# Fitting a minibinder to a phage tail protein

How does a helical binder grip a row of strands studded with aromatic rings and branched hydrocarbon side chains? Such a surface offers little charge to pair with, so a partner has to match its shape without burying polar groups unpaired. Our target is a phage tail protein from Pseudomonadota, possibly just one domain of it, and our binder has 81 residues.

Target sequence: MKVEKRTIDALADSLAFHAYHFPGTTCTVAIAVMPDGFVAGTGKSACIDPAQFNSDTGYDIAVENARTDAVNRLWEMEGYRLKQAAKQNTL

Starting binder: SVSRKEIIKVIKKAIKELENDPNSKALLETLLSMVEDDEDVSDDELEQALIEAASNAKLFQWMAEIADLLEAYQEQKKAAQ

Computed backbone of the complex, before any changes:
């Protein structure tokens, strides 16, 4: 019994993203949201080298971090669900 | 241009929409009190509020809108000094 990648890919494809960049900073915060409104992941961008800061790149990084966080959590949640289902189902 | 009255109206709309979530309501009421007293809200305070709001998608989206309005209002206020 194992988590199938296509199950996680389908869940990840359903995510919506919202982000906010704080003007005058290198900080952007993003969330990844399931269709039912559940926040599956969050992400933050902060440029380590302020001289290399780019606001468009910071936005993309925060969203990608939120997506990665959500995918990791979805793998864990689906893995736990399958373990519980296996205990109740002796196929 | 952005007025303090408009920001108060937006925060009150957010409180009404989120009235069934006590944590969202508490965050927004704190922000409302600051704006009603014409206290400046720092970038750090807005960042903390958005991070706290990150667990509720509706609250996060309201907070992002409010943060934009506050940044515009507070910039206007600073330029008028």
């Amino acid at each position: 019994m194992k988590v199938e990648k296509r199950t996680i890919d389908a869940l990840a494809d359903s995510l919506a993203f919202h982000a906010y960049h704080f003007p005058g900073t290198t900080c952007t915060v993003a969330i990844a949201v399931m269709p039912d409104g559940f926040v599956a992941g969050t992400g933050k961008s902060a440029c380590i080298d302020p001289a290399q800061f780019n606001s468009d790149t910071g936005y993309d990084i925060a969203v990608e971090n939120a997506r990665t966080d959500a995918v990791n959590r979805l793998w864990e949640m689906e893995g736990y669900r399958l373990k519980q289902a296996a205990k109740q189902n002796t196929l | 241009s952005v007025s303090r009255k408009e920001i108060i109206k937006v925060i009150k709309k957010a409180i009404k929409e989120l009235e069934n979530d006590p944590n969202s309501k508490a965050l927004l009421e704190t922000l409302l009190s600051m704006v009603e007293d014409d206290e400046d809200v720092s970038d750090d305070e807005l960042e903390q509020a958005l991070i706290e709001a990150a667990s509720n998608a509706k609250l996060f989206q309201w907070m992002a809108e409010i943060a934009d309005l506050l940044e515009a209002y507070q910039e206007q206020k600073k330029a008028a000094q």

Every structure and binding effect here is computed, not measured. Each candidate is made from the best design so far and compared with it. Changes are always to the binder, and the residues it touches belong to the target.

## Helices 3 and 4 against the strands

On helix 3, Asp43 grazes the target's Phe22 and Pro23, while Glu47 lies against Phe22 and Cys27 and forms a salt bridge with Lys44. On helix 4, Phe60 covers His18, Ala19, Val29 and Ile31. Aspartate 43 to isoleucine, glutamate 47 to leucine and phenylalanine 60 to tyrosine: good idea or bad?

Result: Bad; predicted binding drops. No reliable pose emerges, though a hydroxyl added to that greasy patch is one plausible cost.

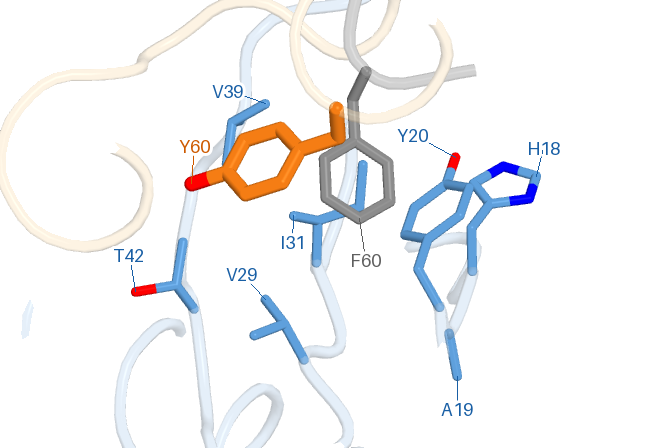
Phenylalanine 60 to tyrosine, old side chain gray and new orange, with the target's His18, Val29 and Ile31 in blue. In every panel, a dashed line is a polar contact in that particular model; the text follows the consensus of the predictions, so the two can differ.

The binder's Asp68, on helix 4, rests on Tyr20 and hydrogen-bonds to it. How would binding shift with aspartate 68 to valine, plus phenylalanine 60 to tryptophan?

Result: It is predicted to weaken. The binder's placement is uncertain, but valine cannot make that side-chain bond, and tryptophan may crowd the patch.

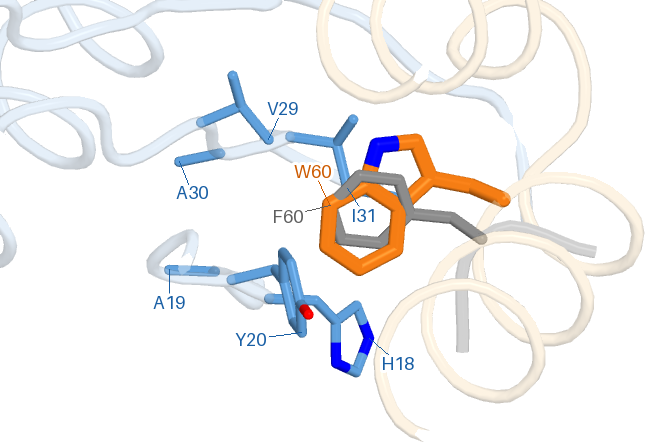
Phenylalanine 60 to tryptophan beside the target's His18, Val29 and Ile31.

Along helix 4, Ala57 meets Val33, Gln61 hydrogen-bonds to His18, and Ala67 touches Tyr20. How does a candidate with alanine 57 to isoleucine, glutamine 61 to tyrosine and alanine 67 to leucine stack up?

Result: Behind the starting design in the prediction, and without a dependable pose. All three side chains grow, perhaps too much.

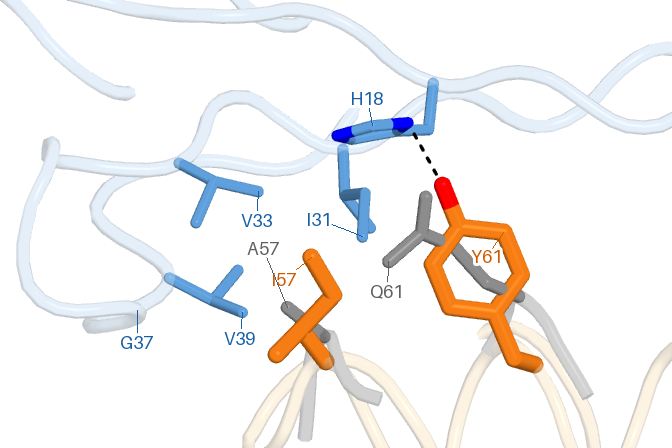
Alanine 57 to isoleucine and glutamine 61 to tyrosine near the target's His18 and Val33.

The binder's Leu50, on helix 3, leans on Tyr20 and Phe22, and Ser55, in the following loop, brushes Val39. Do leucine 50 to glutamine, serine 55 to glutamate and glutamine 61 to proline leave binding intact?

Result: No, they impair predicted binding. The contacts are unresolved, but glutamine brings polarity to an aromatic surface, and proline can disrupt a helix.

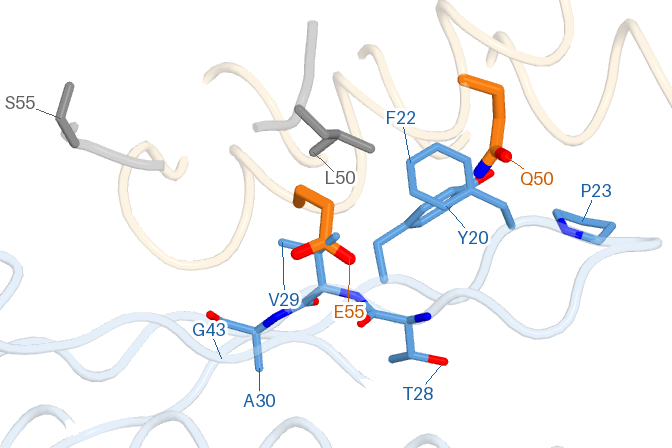
Leucine 50 to glutamine and serine 55 to glutamate, overlaid on the earlier pose, with the target's Tyr20 and Phe22.

Leu46 on helix 3 skims Phe22, and Glu71 on helix 4 skims Tyr20 and Pro23. How does the binder fare with leucine 46 to tryptophan, glutamate 47 to methionine, aspartate 68 to glutamate and glutamate 71 to valine?

Result: Worse, by prediction. With no trustworthy pose, we cannot tell which change matters.

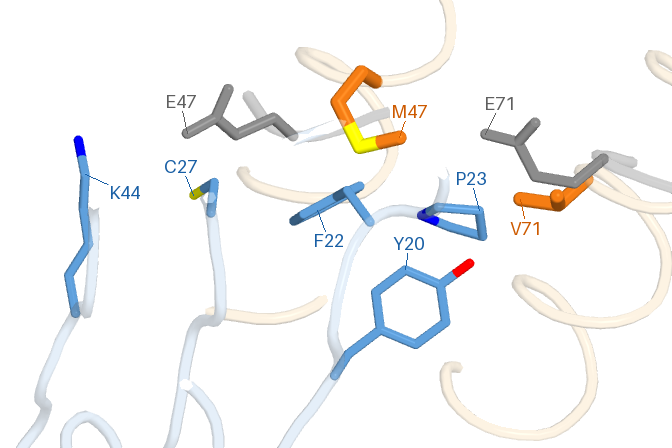
Glutamate 47 to methionine and glutamate 71 to valine, overlaid on the earlier pose, near the target's Phe22, Pro23 and Lys44.

## Around the target's Tyr20 and Phe22

Recall that the binder's Leu50 touches both rings, while Glu71 hardly reaches the target. Would leucine 50 to methionine and glutamate 71 to histidine compromise the hold?

Result: Unlikely; the hold is predicted to tighten, and this becomes the best design so far. Met50 keeps both ring contacts, and His71 settles against Pro23. Flexible methionine may fit the rings better, and histidine offers proline a flat face, but the two effects cannot be separated.

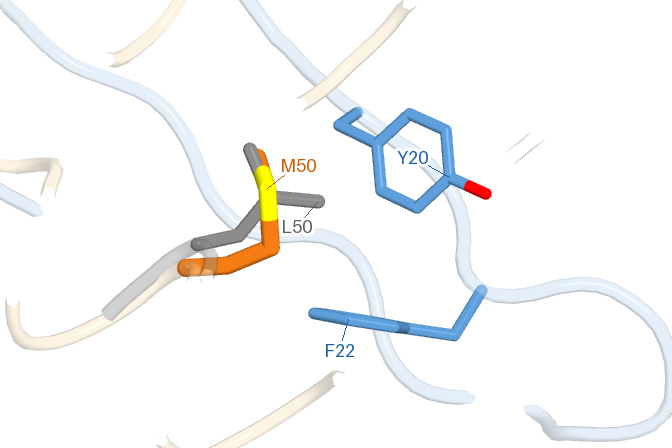
Leucine 50 to methionine against the target's Tyr20 and Phe22.

Like Met50, the binder's Ala64 on helix 4 touches Tyr20. Methionine 50 to glutamine, phenylalanine 60 to proline and alanine 64 to phenylalanine: good idea or bad?

Result: Bad; predicted binding falls steeply, and no clear pose remains. Losing the ring at 60 while adding one in a close-fitting spot probably spoils the packing.

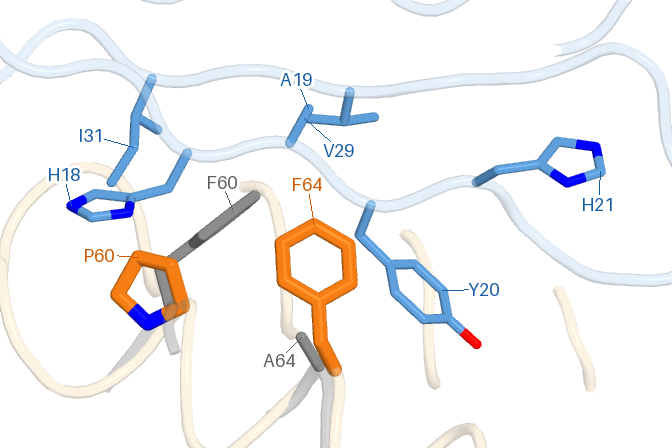
Phenylalanine 60 to proline and alanine 64 to phenylalanine, overlaid on the earlier pose, near the target's His18 and Tyr20.

The binder's Glu47 still lies on Phe22 and Cys27, though its salt bridge is absent from this model, and loop residue Asn56 grazes Val39. How would binding shift with glutamate 47 to glutamine and asparagine 56 to aspartate?

Result: It would probably not shift, so neither change is kept. Both new side chains keep the old contacts, suggesting that shape matters more than charge at 47.

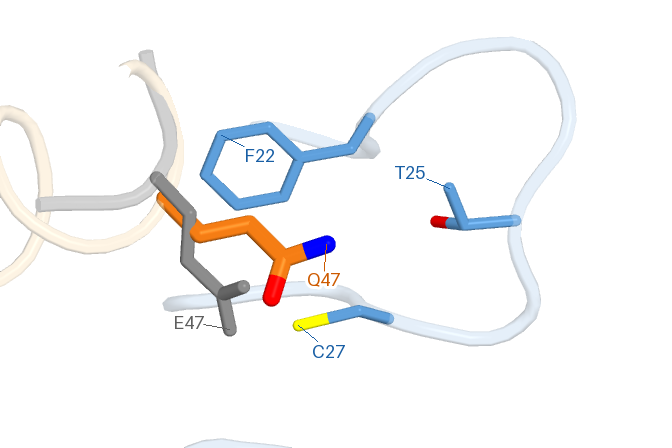
Glutamate 47 to glutamine beside the target's Phe22, Thr25 and Cys27.

## The loop and the start of helix 4

The binder's Ser55 sits by Val39, Ala57 on Val33, and Ala64 on Tyr20. How does a candidate with serine 55 to glutamate, alanine 57 to arginine and alanine 64 to phenylalanine stack up?

Result: Far behind in predicted binding, with no settled pose. Charges beside valines and bulk against Tyr20 are all plausible liabilities.

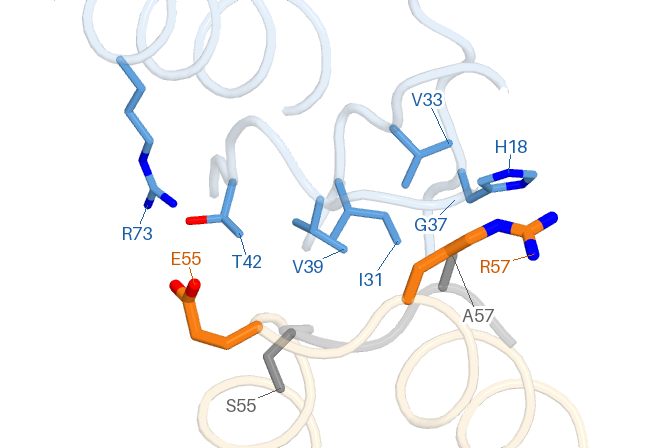
Alanine 57 to arginine and serine 55 to glutamate near the target's Val33, Val39 and Arg73.

Loop residue Ala54 lightly touches Ile31, Val39 and Thr42; the binder's Ala57, Gln61 and His71 meet Val33, His18 and Pro23, respectively. Do alanine 54 to glutamate, alanine 57 to tyrosine, glutamine 61 to tyrosine and histidine 71 to leucine leave binding intact?

Result: No, modelled binding suffers. Yet Glu54 touches Val39 and forms a salt bridge with Arg73, Tyr57 spans Val33 and Gly37, Tyr61 keeps the bond to His18, and helix 3 gains packing on Phe22 and Val29. Leu71 loosens from Pro23, but the contacts do not really explain the decline.

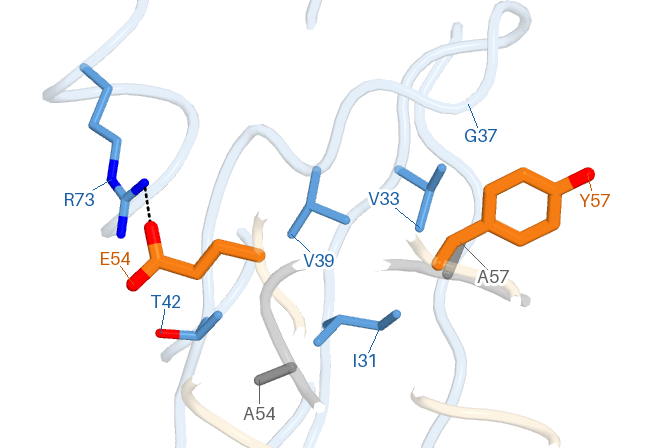
Alanine 57 to tyrosine and alanine 54 to glutamate with the target's Val33, Gly37, Val39 and Arg73.

The binder's Leu46 and Glu47 border Phe22, while Ala54 and Ser55 border Val39. How does it fare with leucine 46 to phenylalanine, glutamate 47 to threonine, alanine 54 to arginine and serine 55 to methionine?

Result: Much worse, by prediction. No pose is convincing, although arginine at 54 might be repelled by the target's Arg73.

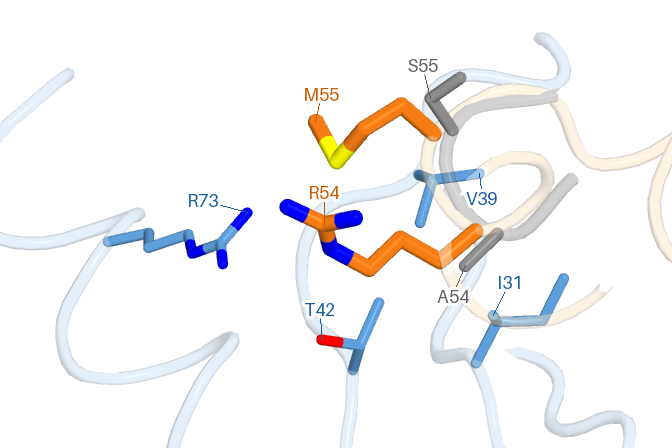
Alanine 54 to arginine and serine 55 to methionine near the target's Val39 and Arg73.

Now take the binder's contacts with Phe22, Ile31, Val33 and Pro23, in that order. Would methionine 50 to leucine, alanine 54 to phenylalanine, alanine 57 to isoleucine and histidine 71 to glutamate compromise the hold?

Result: Yes, severely in the model, which cannot place the binder reliably. The changes at 50 and 71 undo the earlier gain, and the added bulk may cost more.

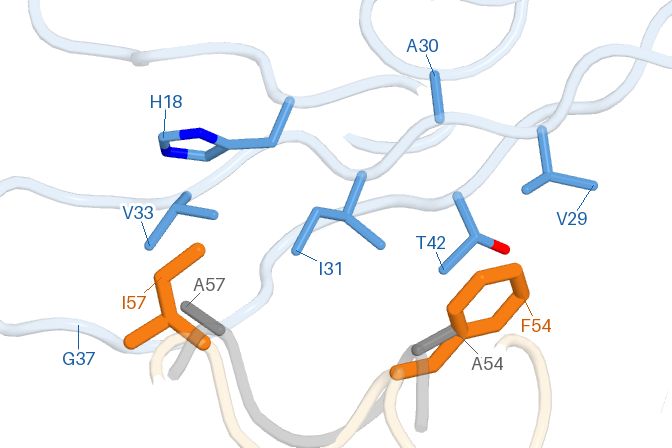
Alanine 57 to isoleucine and alanine 54 to phenylalanine near the target's Ile31 and Val33.

The binder's Met50 rests on Tyr20 and Phe22, and Ala57 on Val33. Methionine 50 to leucine with alanine 57 to proline: good idea or bad?

Result: Bad; predicted affinity drops sharply and the pose is unresolved. Leucine may fit less well, or proline may distort the start of helix 4.

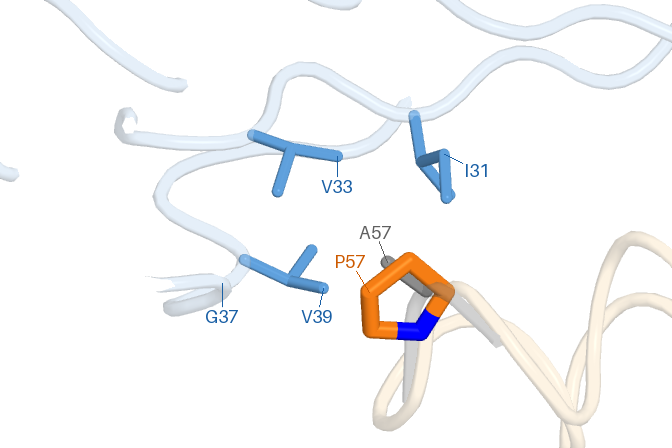
Alanine 57 to proline beside the target's Ile31 and Val33.

## The middle of the interface

The binder's Glu47 contacts Phe22 and Cys27, Phe60 the patch around Val29, and Ala67 the ring of Tyr20. How would binding shift with glutamate 47 to arginine, phenylalanine 60 to tryptophan and alanine 67 to serine?

Result: It would likely weaken a great deal. Trp60 keeps the patch and adds Ala30, and Ser67 hydrogen-bonds to Tyr20, but Arg47 only skims Phe22 and Thr25. That lost packing, or strain from the larger ring, may outweigh the additions.

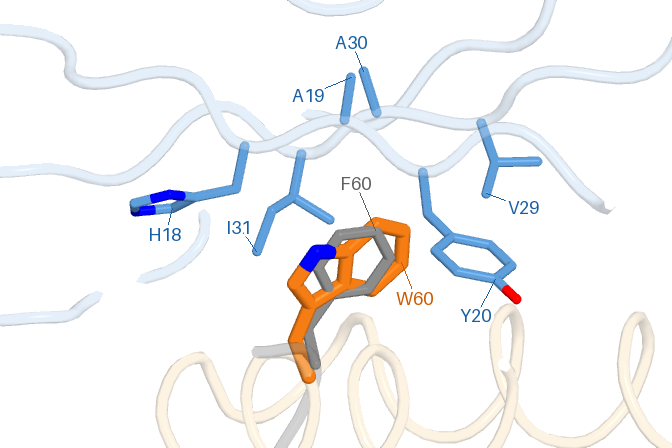
Phenylalanine 60 to tryptophan among the target's His18, Val29, Ala30 and Ile31.

The binder's Phe60 and Gln61 share His18, while Glu47 lies on Phe22 and Ala54 near Ile31. How does a candidate with glutamate 47 to methionine, alanine 54 to phenylalanine, phenylalanine 60 to histidine and glutamine 61 to isoleucine stack up?

Result: Far behind, as computed, and without a firm pose. Histidine is smaller and more polar than phenylalanine, so it probably covers the patch poorly.

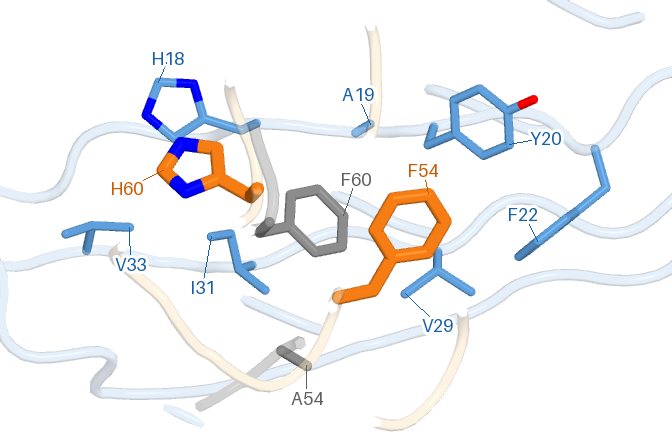
Phenylalanine 60 to histidine and alanine 54 to phenylalanine, overlaid on the earlier pose, near the target's His18, Val29 and Ile31.

Consider the binder's contacts with Cys27, Val39, Val29 and Tyr20, in turn. Do glutamate 47 to aspartate, serine 55 to tryptophan, phenylalanine 60 to tryptophan and alanine 67 to arginine leave binding intact?

Result: No, predicted binding is badly impaired. The placement is doubtful, but aspartate shortens one contact while the other changes risk crowding.

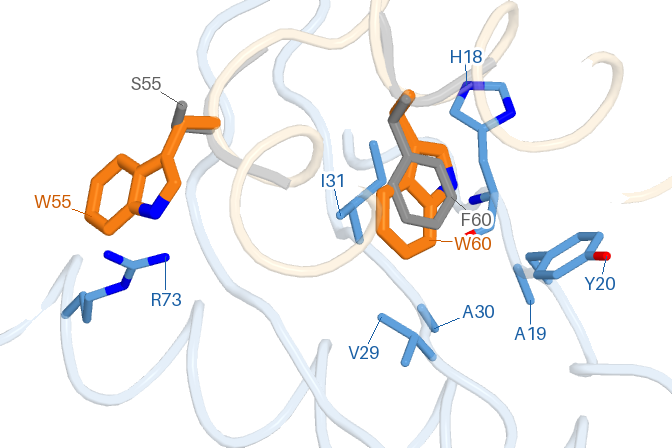
Serine 55 to tryptophan and phenylalanine 60 to tryptophan, overlaid on the earlier pose, near the target's His18, Ile31 and Arg73.

## The edges of the interface

The binder's Asp43 now has no steady partner, Asn56 grazes Val39, Ala57 touches Val33, and Ala67 touches Tyr20. How does it fare with aspartate 43 to glutamine, asparagine 56 to serine, alanine 57 to valine and alanine 67 to serine?

Result: Better in the prediction, and all four changes carry forward. Gln43 reaches Phe22 and Thr25, Val57 bridges His18 and Val33, and Ser67 hydrogen-bonds to Tyr20, while Ser56 stays marginal. Leu46 also settles onto Phe22, and Asp68 gains a backbone hydrogen bond with Tyr20. Modest growth seems to fill gaps without crowding, though no change earns the credit alone.

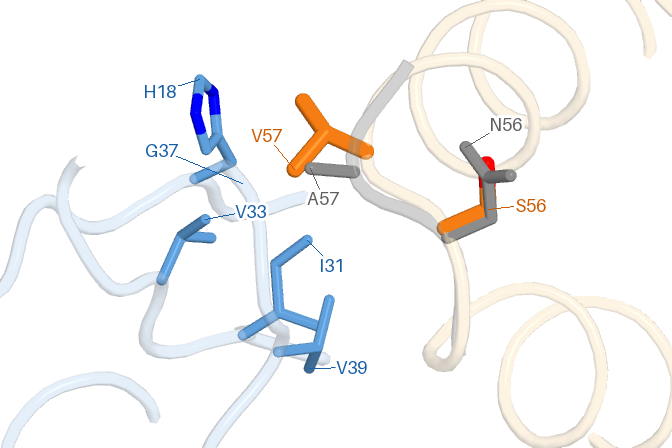
Alanine 57 to valine and asparagine 56 to serine near the target's His18, Val33 and Val39.

The binder's Ala54 now rests on Thr42, while Ser24 on helix 2 and Asp40 in a loop make no steady contact. Would serine 24 to alanine, aspartate 40 to tyrosine and alanine 54 to isoleucine compromise the hold?

Result: Unlikely; the modelled hold tightens, and these changes are kept. Ile54 meets Ile31, Met50 and Ile51 reach Val29, and Ile51 gains a backbone hydrogen bond with Thr42, although Gln43 leaves Thr25. Ala24 and Tyr40 stay off the interface, so hydrophobic packing at 54 is the likeliest cause, though it is not tested alone.

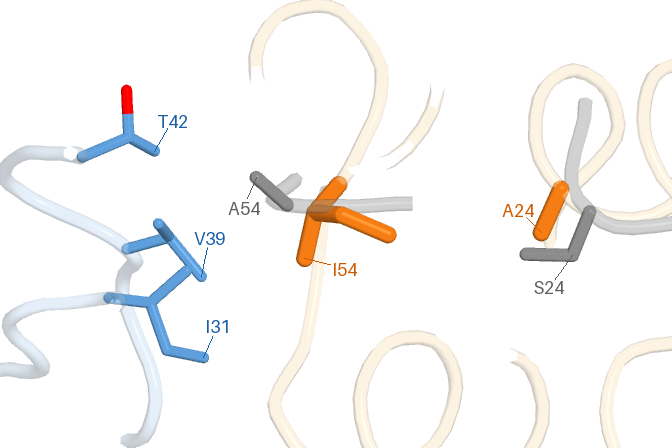
Alanine 54 to isoleucine and serine 24 to alanine, with the target's Ile31, Val39 and Thr42.

## What this target wants

That candidate is the best overall, with a confidently modelled interface and predicted binding far better than the start.

Final binder: SVSRKEIIKVIKKAIKELENDPNAKALLETLLSMVEDDEYVSQDELEQAMIEAISSVKLFQWMAEISDLLHAYQEQKKAAQ

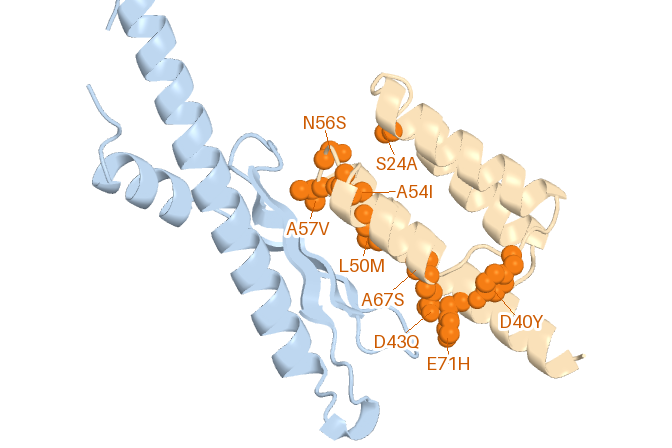
The final complex, target pale blue and binder pale orange, with side chains that differ from the start as orange spheres.

The predictions favor a hydrophobic center. The binder's Phe60 covers the target's His18, Ala19, Tyr20, Val29 and Ile31, and flexible Met50 spans Tyr20, Phe22 and Val29. Branched side chains complete the patch: Ile51 on Val29, Ile54 on Ile31, and Val57 on His18 and Val33.

Around the target's Tyr20, they favor small residues at binder positions 64 and 67, with hydrogen bonds from Ser67 and Asp68. The target's Phe22 takes packing from Gln43, Leu46 and Glu47, and its Pro23 takes the ring of His71 and a backbone hydrogen bond from Gln43. Glu47 pairs with the target's Lys44 in the final model, though glutamine appears tolerable there.

The predictions disfavor replacing Phe60, putting glutamine at 50, placing charges or aromatic rings at 54 or 57, adding bulk at 64 or 67, and putting proline in helix 4. Even isoleucine at 57 appears only in candidates predicted to be weaker. These changes all come in combinations, so treat each warning as an inference.